# Mutating an antibody Fv against a cyanobacterial REase AHJR-like protein

The starting design is an antibody Fv that sits across the loops and strands of a REase AHJR-like domain-containing protein from Cyanobacteriota. All structures and changes in binding here come from computation, not experiment.

Target, possibly one domain of the protein: MTHQENRSPLEHRRLLRLAKEYQEKGFEVILDPSPDDLPPDLAGCSLDLVAVSTDKTIAAEVRSRETLALNGSEDLRHISEKVQMLPGWEFELVITNPRKKSHAHKGQTDD

Starting design: VH: DVQLQESGPSLVKPSQTLSLTCSVTGDLIENSFWSWIRKFPGNRLEYMGYVNYSGSTYYNPSLKSRISITRDTSKNQYYLDLNSVTTEDTATYYCANGNGEYWGQGTLVTVSA VL: DIVLTQSPATLSVTPGNSVSLSCRASQSIAIWLHWYQQKSHESPRLLIKAATLLMSGIPSRFSGSGSGTDFTLSINSVETEDFGMYFCQQYFQQPYTFGGGTKLEIK

A model of the two together, with the target as the first chain:
Amino acid sequence: MTHQENRSPLEHRRLLRLAKEYQEKGFEVILDPSPDDLPPDLAGCSLDLVAVSTDKTIAAEVRSRETLALNGSEDLRHISEKVQMLPGWEFELVITNPRKKSHAHKGQTDD
Amino acid sequence: DVQLQESGPSLVKPSQTLSLTCSVTGDLIENSFWSWIRKFPGNRLEYMGYVNYSGSTYYNPSLKSRISITRDTSKNQYYLDLNSVTTEDTATYYCANGNGEYWGQGTLVTVSA
Amino acid sequence: DIVLTQSPATLSVTPGNSVSLSCRASQSIAIWLHWYQQKSHESPRLLIKAATLLMSGIPSRFSGSGSGTDFTLSINSVETEDFGMYFCQQYFQQPYTFGGGTKLEIK
Repeated sequence: MTHQENRSPLEHRRLLRLAKEYQEKGFEVILDPSPDDLPPDLAGCSLDLVAVSTDKTIAAEVRSRETLALNGSEDLRHISEKVQMLPGWEFELVITNPRKKSHAHKGQTDD
Repeated sequence: DVQLQESGPSLVKPSQTLSLTCSVTGDLIENSFWSWIRKFPGNRLEYMGYVNYSGSTYYNPSLKSRISITRDTSKNQYYLDLNSVTTEDTATYYCANGNGEYWGQGTLVTVSA
Repeated sequence: DIVLTQSPATLSVTPGNSVSLSCRASQSIAIWLHWYQQKSHESPRLLIKAATLLMSGIPSRFSGSGSGTDFTLSINSVETEDFGMYFCQQYFQQPYTFGGGTKLEIK
């Protein structure tokens, strides 16, 4: 089962907000791209979002701290390594706020 | 603004190595992918390969072991070496960044005896 | 290798008229196609990224459409500076490949 199929409501809401943030920055956004939408080097990767602009193409993943604690980040490392081999592509990991009972500081994005 | 400039010989003899330099200004070479593309007489373009952020390379299989792309981050330059050239390697050679937005002006290299 | 077939090979047009240039891929390349313009004695100029994204500084009379295997570059109201060669390039799968080009010339 892929991360896309098991996405928490928290992760899903953050993904939709991230998509809107990219659109406001002038990117064209592909949510939950199918394997057919991606270069073959990425077809084995389950990506949350691809954002395309004249400057760059971003593969983005959204994870909660809970998901990272339970499942680790090996799939994210694999995605990052593959994306780094594609000219003009970049990888972004967005970590969403933990569930309401956590006060841990996020390192990258809280918006 | 990123600028690229090819330099090297315009004439190379068959069986020799064609060596070109691309000088980059306006960006650090370790921050992007950098490509070589050539255009043959008759307007056919061929993507030759690239060097990426970490110095890893990709080469078009049509060029196999004849091609080498290297870089020197201290000079902000990257290089093309094409071994064992024939007259079929006569072309205009371009350096370009990885997304194809910035190109050098191109340099014609003629391979002849 | 993915083959890109551009048609027509030559397109003659009177300035002020509109044209469409075709690029067909031998297999689906999704949206991962560039359009370039190249005038005599110049380097290629990136017009359109990812089939539809108009690059900064390119006149709005240029547009791109299509996905999968069939792609079109459209020029509304051709101007004299638009004459030259047009190439499509796929960056879906290595080796990256170019189409054979369409020459746009004055009628």

Numbering runs sequentially along each chain. Binder residues are marked VH or VL, and unmarked residues belong to the target.

VH Phe33, VH Tyr50 and VL Tyr96 gather around Pro87 in a target loop. VL Trp32 and VL Phe92 cover the stretch from Asp37 to Pro40. VL Lys49, VL Leu53, VL Met55 and VH Asn99 line the segment from Val52 to Asp55.

## 1. VL W32V and VL F92W

This mutant's predicted grip on the target is far looser than before. VL Trp32 in CDR-L1 hydrogen-bonds to the Asp37 backbone and lies against Pro39, Val52, Thr57 and Trp89, while VL Phe92 in CDR-L3 covers Leu38 to Pro40. The mutant has no reliable pose. Valine probably cannot fill the space of an indole, though the bulkier VL Trp92 may also contribute.

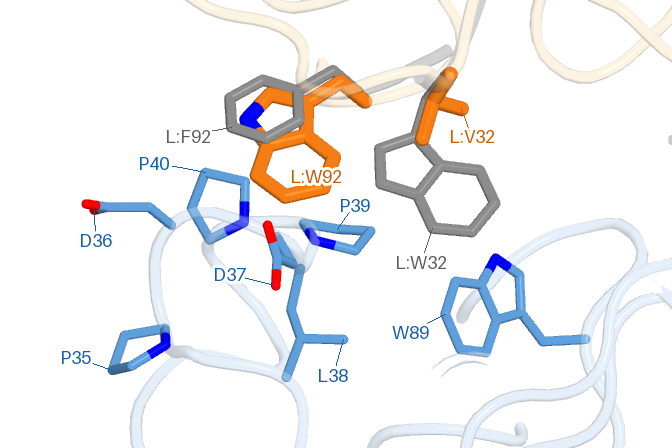
VL W32V and F92W laid onto the earlier pose near Asp37, Pro39, Pro40 and Trp89, with old side chains gray, new ones orange and target residues blue. Each close-up shows one of several predicted models, with close polar atoms joined by dashes; some don't hold up in repeat predictions, and the text doesn't count them.

## 2. VL Q93V

Model output for VL Q93V: essentially unaltered binding to the target. Glutamine and valine both rest against Pro40 from CDR-L3, so the amide seems dispensable. The starting design remains the running best.

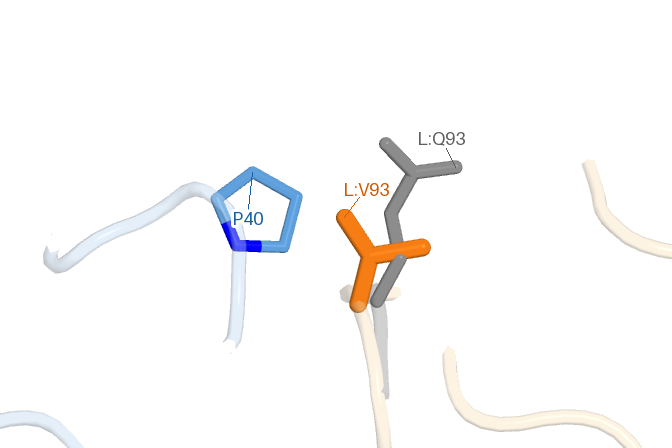
VL Q93V beside Pro40.

## 3. VH N99Y

With VH N99Y in place, the binder roughly matches the running best in predicted binding. This CDR-H3 position keeps its hydrogen bond to the Asp55 backbone and adds contact with Gly88. The ring fits without evident benefit and is not kept.

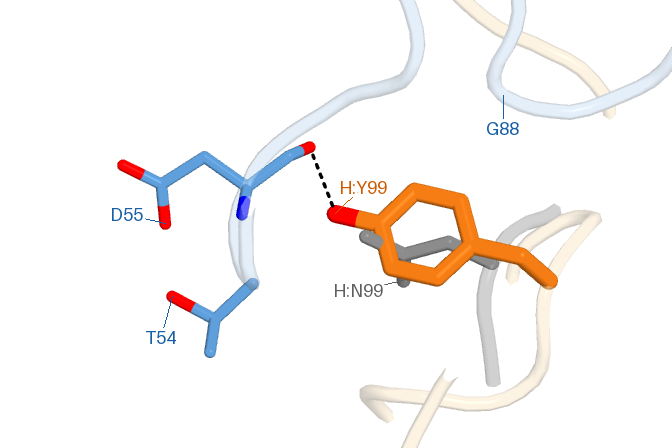
VH N99Y with Thr54, Asp55 and Gly88.

## 4. VL K49I

The VL K49I mutant's modelled grip is about as tight as before. The framework lysine touches Ser53 and Thr54 and hydrogen-bonds to the Ser53 backbone, whereas isoleucine only touches Thr54. That bond appears to add little, and the lysine stays.

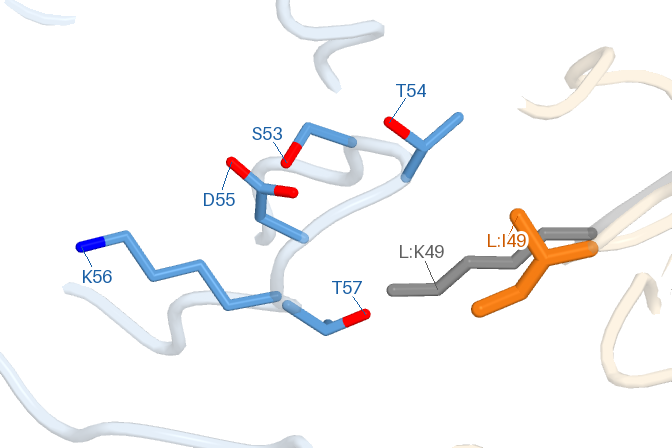
VL K49I beside Ser53, Thr54 and Asp55.

## 5. VH G98D

Model output for VH G98D: improved binding to the target. The CDR-H3 glycine only grazes Pro87. Aspartate rests against it and hydrogen-bonds to the Gly88 backbone, although VL Phe92 loses Leu38. A short hydrogen-bond acceptor seems well suited to this loop's backbone. This mutant becomes the running best.

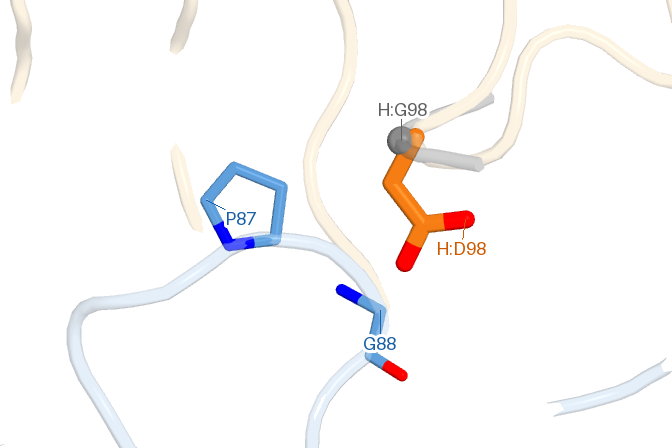
VH G98D with Pro87 and Gly88.

## 6. VH I29S and VH E30S

With both serines in place, the binder is predicted to outperform the running best. Neither CDR-H1 position holds a steady target contact before or after, though VL Phe92 regains Leu38. Removing a negative charge near Glu90 might help, but the contacts do not establish a cause. Both mutations are carried forward.

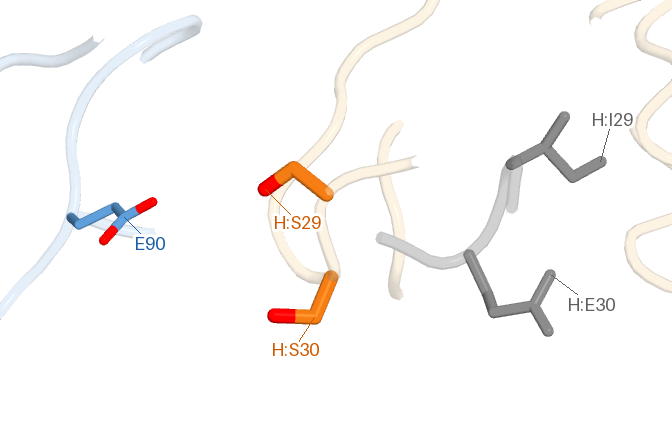
VH I29S and E30S near Glu90, with the old binder laid onto the new pose.

## 7. VL W32P and VL Y96I

This mutant's computed grip is much looser than before, and its pose is uncertain. Proline removes the indole that spans Pro39 to Trp89 and constrains the CDR-L1 backbone. Isoleucine replaces the CDR-L3 ring that meets Pro87. Either could be responsible, and neither is kept.

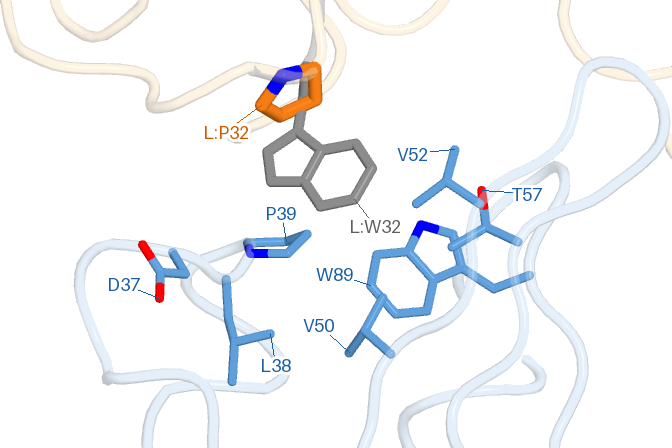
VL W32P laid onto the earlier pose, with Asp37, Pro39, Val52, Thr57 and Trp89.

## 8. VH F33M and VL L54S

Model output for this pair: severely impaired binding. Methionine in CDR-H1 reaches Met85, Leu86 and Pro87 just as phenylalanine does, and VL position 54 in CDR-L2 only brushes Thr54 either way. The contacts leave the drop unexplained. A flexible chain may fit Pro87 less well than a flat ring, or serine may unsettle CDR-L2.

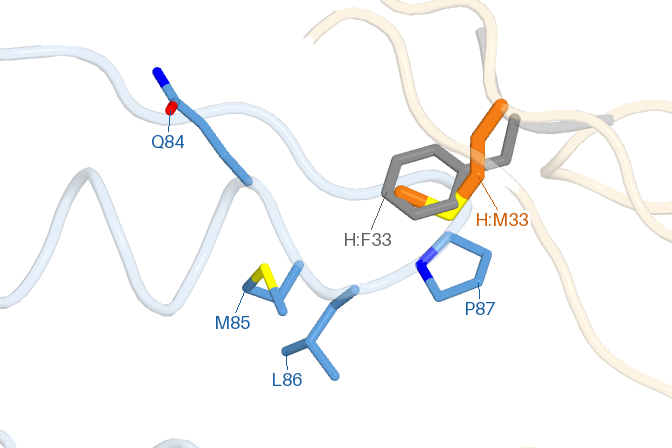
VH F33M against Met85, Leu86 and Pro87.

## 9. VH N31R and VL Y96A

With these mutations in place, the binder is predicted to underperform the running best by a wide margin. Arginine in CDR-H1 reaches Glu90, where asparagine had no steady contact, and VH Tyr53 gains a hydrogen bond to the Gln84 backbone. VL Ala96, however, loses Pro87. The missing tyrosine ring plausibly outweighs the gains, though neither mutation is tested alone.

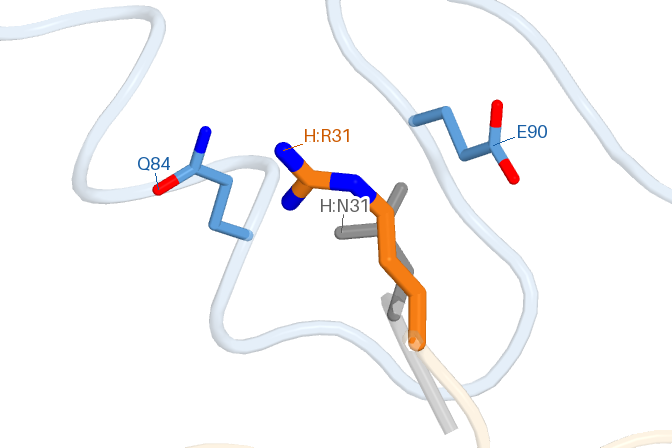
VH N31R with Gln84 and Glu90.

## 10. VH F33K

The VH F33K mutant's predicted grip is far looser than before, with no dependable pose. This single mutation shows directly that the position matters. A flexible, charged side chain is probably a poor partner for the nonpolar Met85, Leu86 and Pro87.

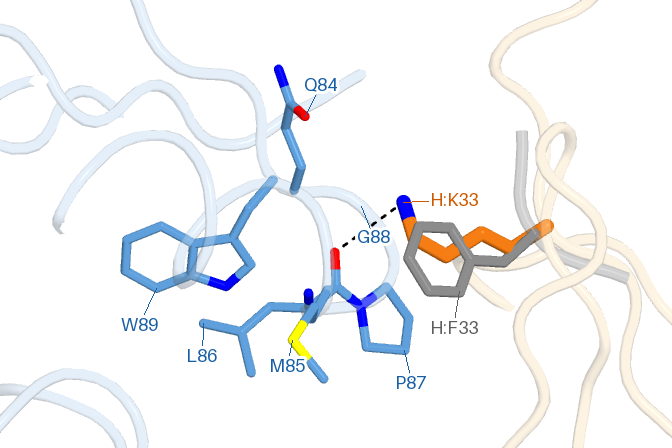
VH F33K near Met85, Leu86 and Pro87.

## 11. VH F33R

Model output for VH F33R: greatly impaired binding, again without a trustworthy pose. Arginine has a flat end group, but its length and charge seem equally unsuited to the patch that phenylalanine covers. The running best is still mutant 6.

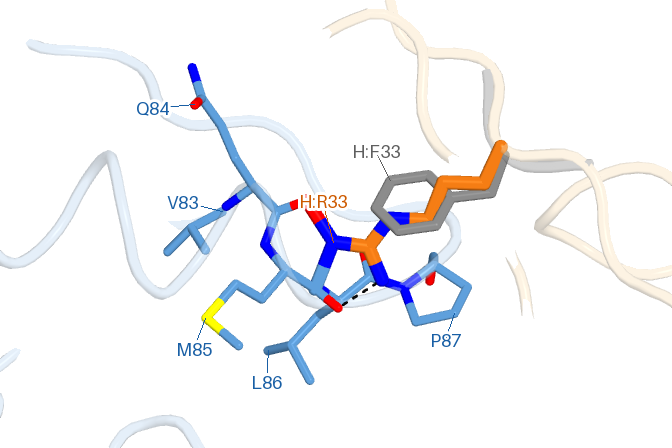
VH F33R beside the stretch from Val83 to Pro87.

## 12. VH N52F and VL L53D

With this pair in place, the binder is expected to fall far short of the running best, and it cannot be placed with confidence. VH Asn52 in CDR-H2 skims Gln84 and Met85, where phenylalanine may be too large. VL Leu53 in CDR-L2 lies against Glu28, Val52 and Ser53, so aspartate would trade nonpolar contact for a like charge near Glu28. The effects cannot be separated.

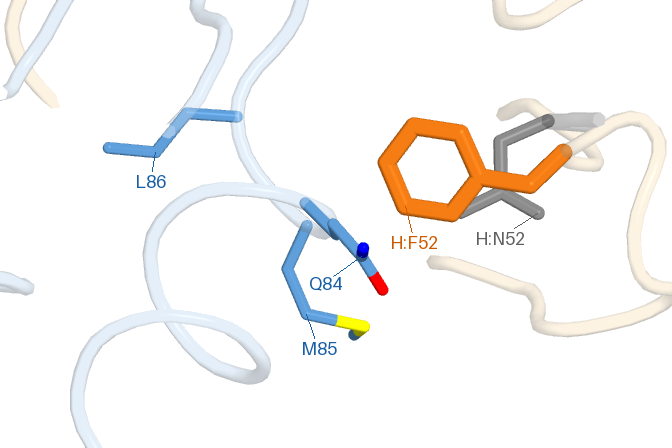
VH N52F near Gln84, Met85 and Leu86.

## 13. VH N31K and VH F33I

This mutant's modelled grip is much looser than before. VH Lys31, like the asparagine, finds no steady partner. VH Ile33 keeps Pro87 but loses Met85 and Leu86, while VH Tyr50 gains contact with Met85. Being hydrophobic may not be enough at VH position 33, although the lysine could share the blame.

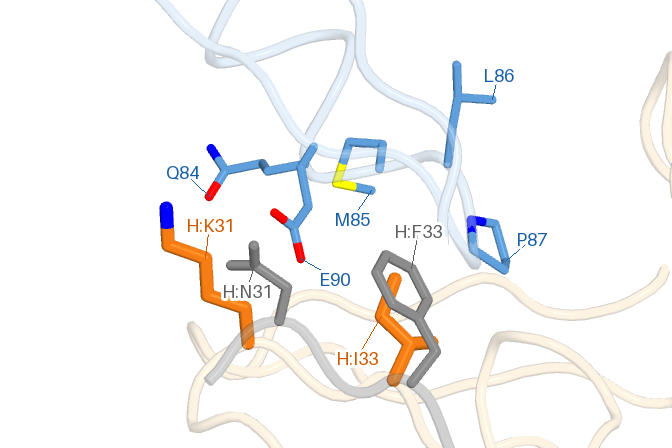
VH N31K and F33I with the Gln84 to Pro87 segment and Glu90.

## 14. VH F33H and VH Y53D

Model output for this pair: improved binding to the target. Histidine gives up Met85, keeps Leu86 and Pro87, and adds a hydrogen bond to the Gln84 backbone. VH Asp53 in CDR-H2 makes no steady contact, where tyrosine grazed Gln84, and VH Asn99 picks up its bond to the Asp55 backbone again.

Imidazole offers a flat ring together with a polar nitrogen, which may explain the gain, but its share is not isolated. Both mutations join the running best.

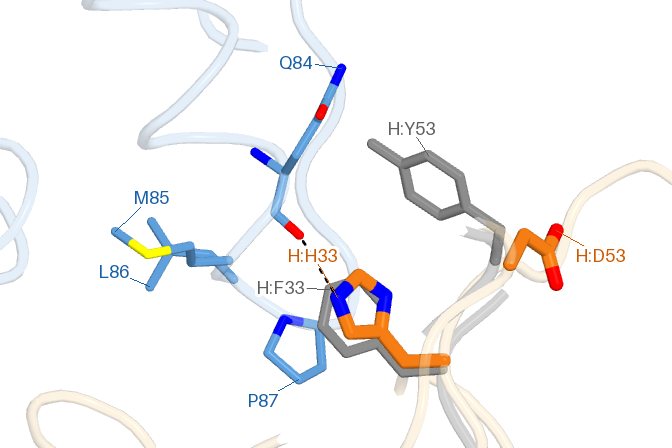
VH F33H and Y53D with Gln84, Met85, Leu86 and Pro87.

## 15. VH N99D and VH E101L

With these CDR-H3 mutations in place, the binder underperforms the running best in the prediction. VH Leu101 removes a like charge near Asp55 but makes no steady contact. VH Asp99 loses the asparagine's hydrogen bonds to the Thr54 and Asp55 backbone and only skims Pro87 and Gly88. VH Asp98 also loses its bond to Gly88. An extra carboxylate between VH Asp98 and the target's Asp55 may push the loop out of position.

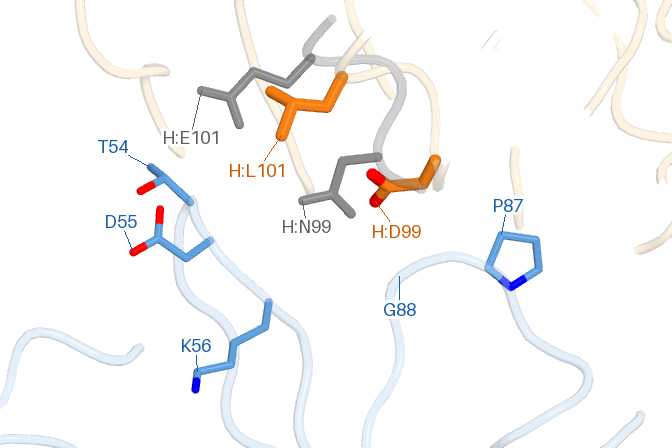
VH N99D and E101L with Thr54, Asp55, Pro87 and Gly88.

## 16. VH S30I and VH H33Q

This mutant's predicted grip is far looser than before. VH Ile30 loses the serine's faint touch on Glu90. VH Gln33 retains Pro87 but loses Leu86 and the Gln84 hydrogen bond. VH Tyr50 lets go of Met85 and Pro87, and VH Asn52 loses its bond to the Gln84 backbone, while VL Lys49 gains one to the Thr54 backbone. Polarity without a ring seems insufficient at VH position 33, though the isoleucine may contribute.

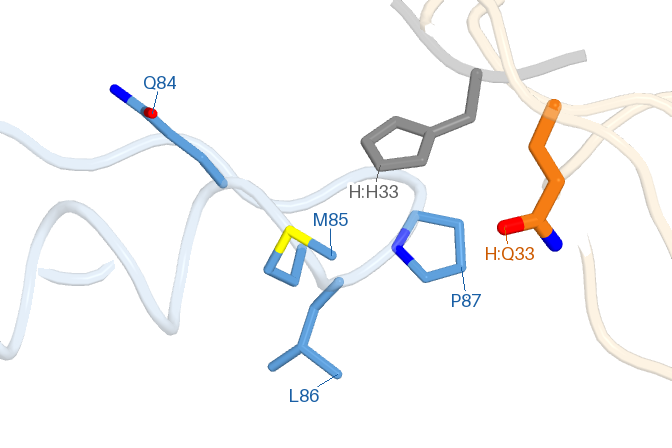
VH H33Q with Gln84, Met85, Leu86 and Pro87.

## 17. VL L53M and VL F92L

Model output for this pair: impaired binding to the target. VL Met53 keeps the leucine's contacts and adds Thr54. VL Leu92 holds Pro39 and Pro40 but loses Leu38, and VL Trp32 loses Pro39. The smaller side chain at VL position 92 may loosen this aromatic cluster, but it is not tested alone. Neither mutation is kept.

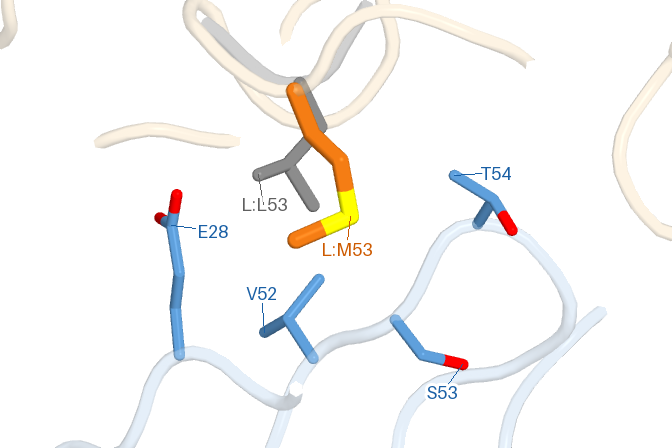
VL L53M with Glu28, Val52, Ser53 and Thr54.

## The final design

The overall best is mutant 14, which carries VH I29S, E30S, F33H, Y53D and G98D with VL unchanged. It is predicted to bind far better than the start, with a confidently modelled interface.

Final design: VH: DVQLQESGPSLVKPSQTLSLTCSVTGDLSSNSHWSWIRKFPGNRLEYMGYVNDSGSTYYNPSLKSRISITRDTSKNQYYLDLNSVTTEDTATYYCANDNGEYWGQGTLVTVSA VL: DIVLTQSPATLSVTPGNSVSLSCRASQSIAIWLHWYQQKSHESPRLLIKAATLLMSGIPSRFSGSGSGTDFTLSINSVETEDFGMYFCQQYFQQPYTFGGGTKLEIK

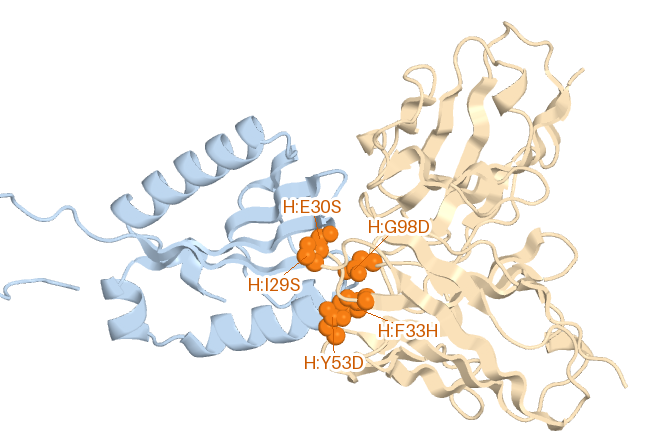
The final complex, with the target pale blue, the binder pale orange and side chains that differ from the start as orange spheres.

## What this target wants from a binder

The predictions favor aromatic rings around Pro87: histidine or phenylalanine at VH position 33, supported by VH Tyr50 and VL Tyr96. They also favor keeping VL Trp32 and VL Phe92 over the Asp37 to Pro40 stretch, and a nonpolar VL Leu53 against Val52. Much of this evidence comes from paired mutations.

The modelled hydrogen bonds go to the target's backbone. VH Asp98, the only improvement isolated by a single mutation, bonds to Gly88. VH His33 and VH Asn52 bond to Gln84, VH Tyr50 to Met85, and a neutral VH Asn99 to Thr54 and Asp55. The paired serines at VH positions 29 and 30 are also favored, for unclear reasons. VL positions 49 and 93 tolerate the branched nonpolar residues tried.

The predictions argue most directly against lysine or arginine at VH position 33. More tentatively, they disfavor other nonaromatic residues there, stripping the VL rings, and placing new acidic groups at VH position 99 or VL position 53, near the target's Asp55 and Glu28.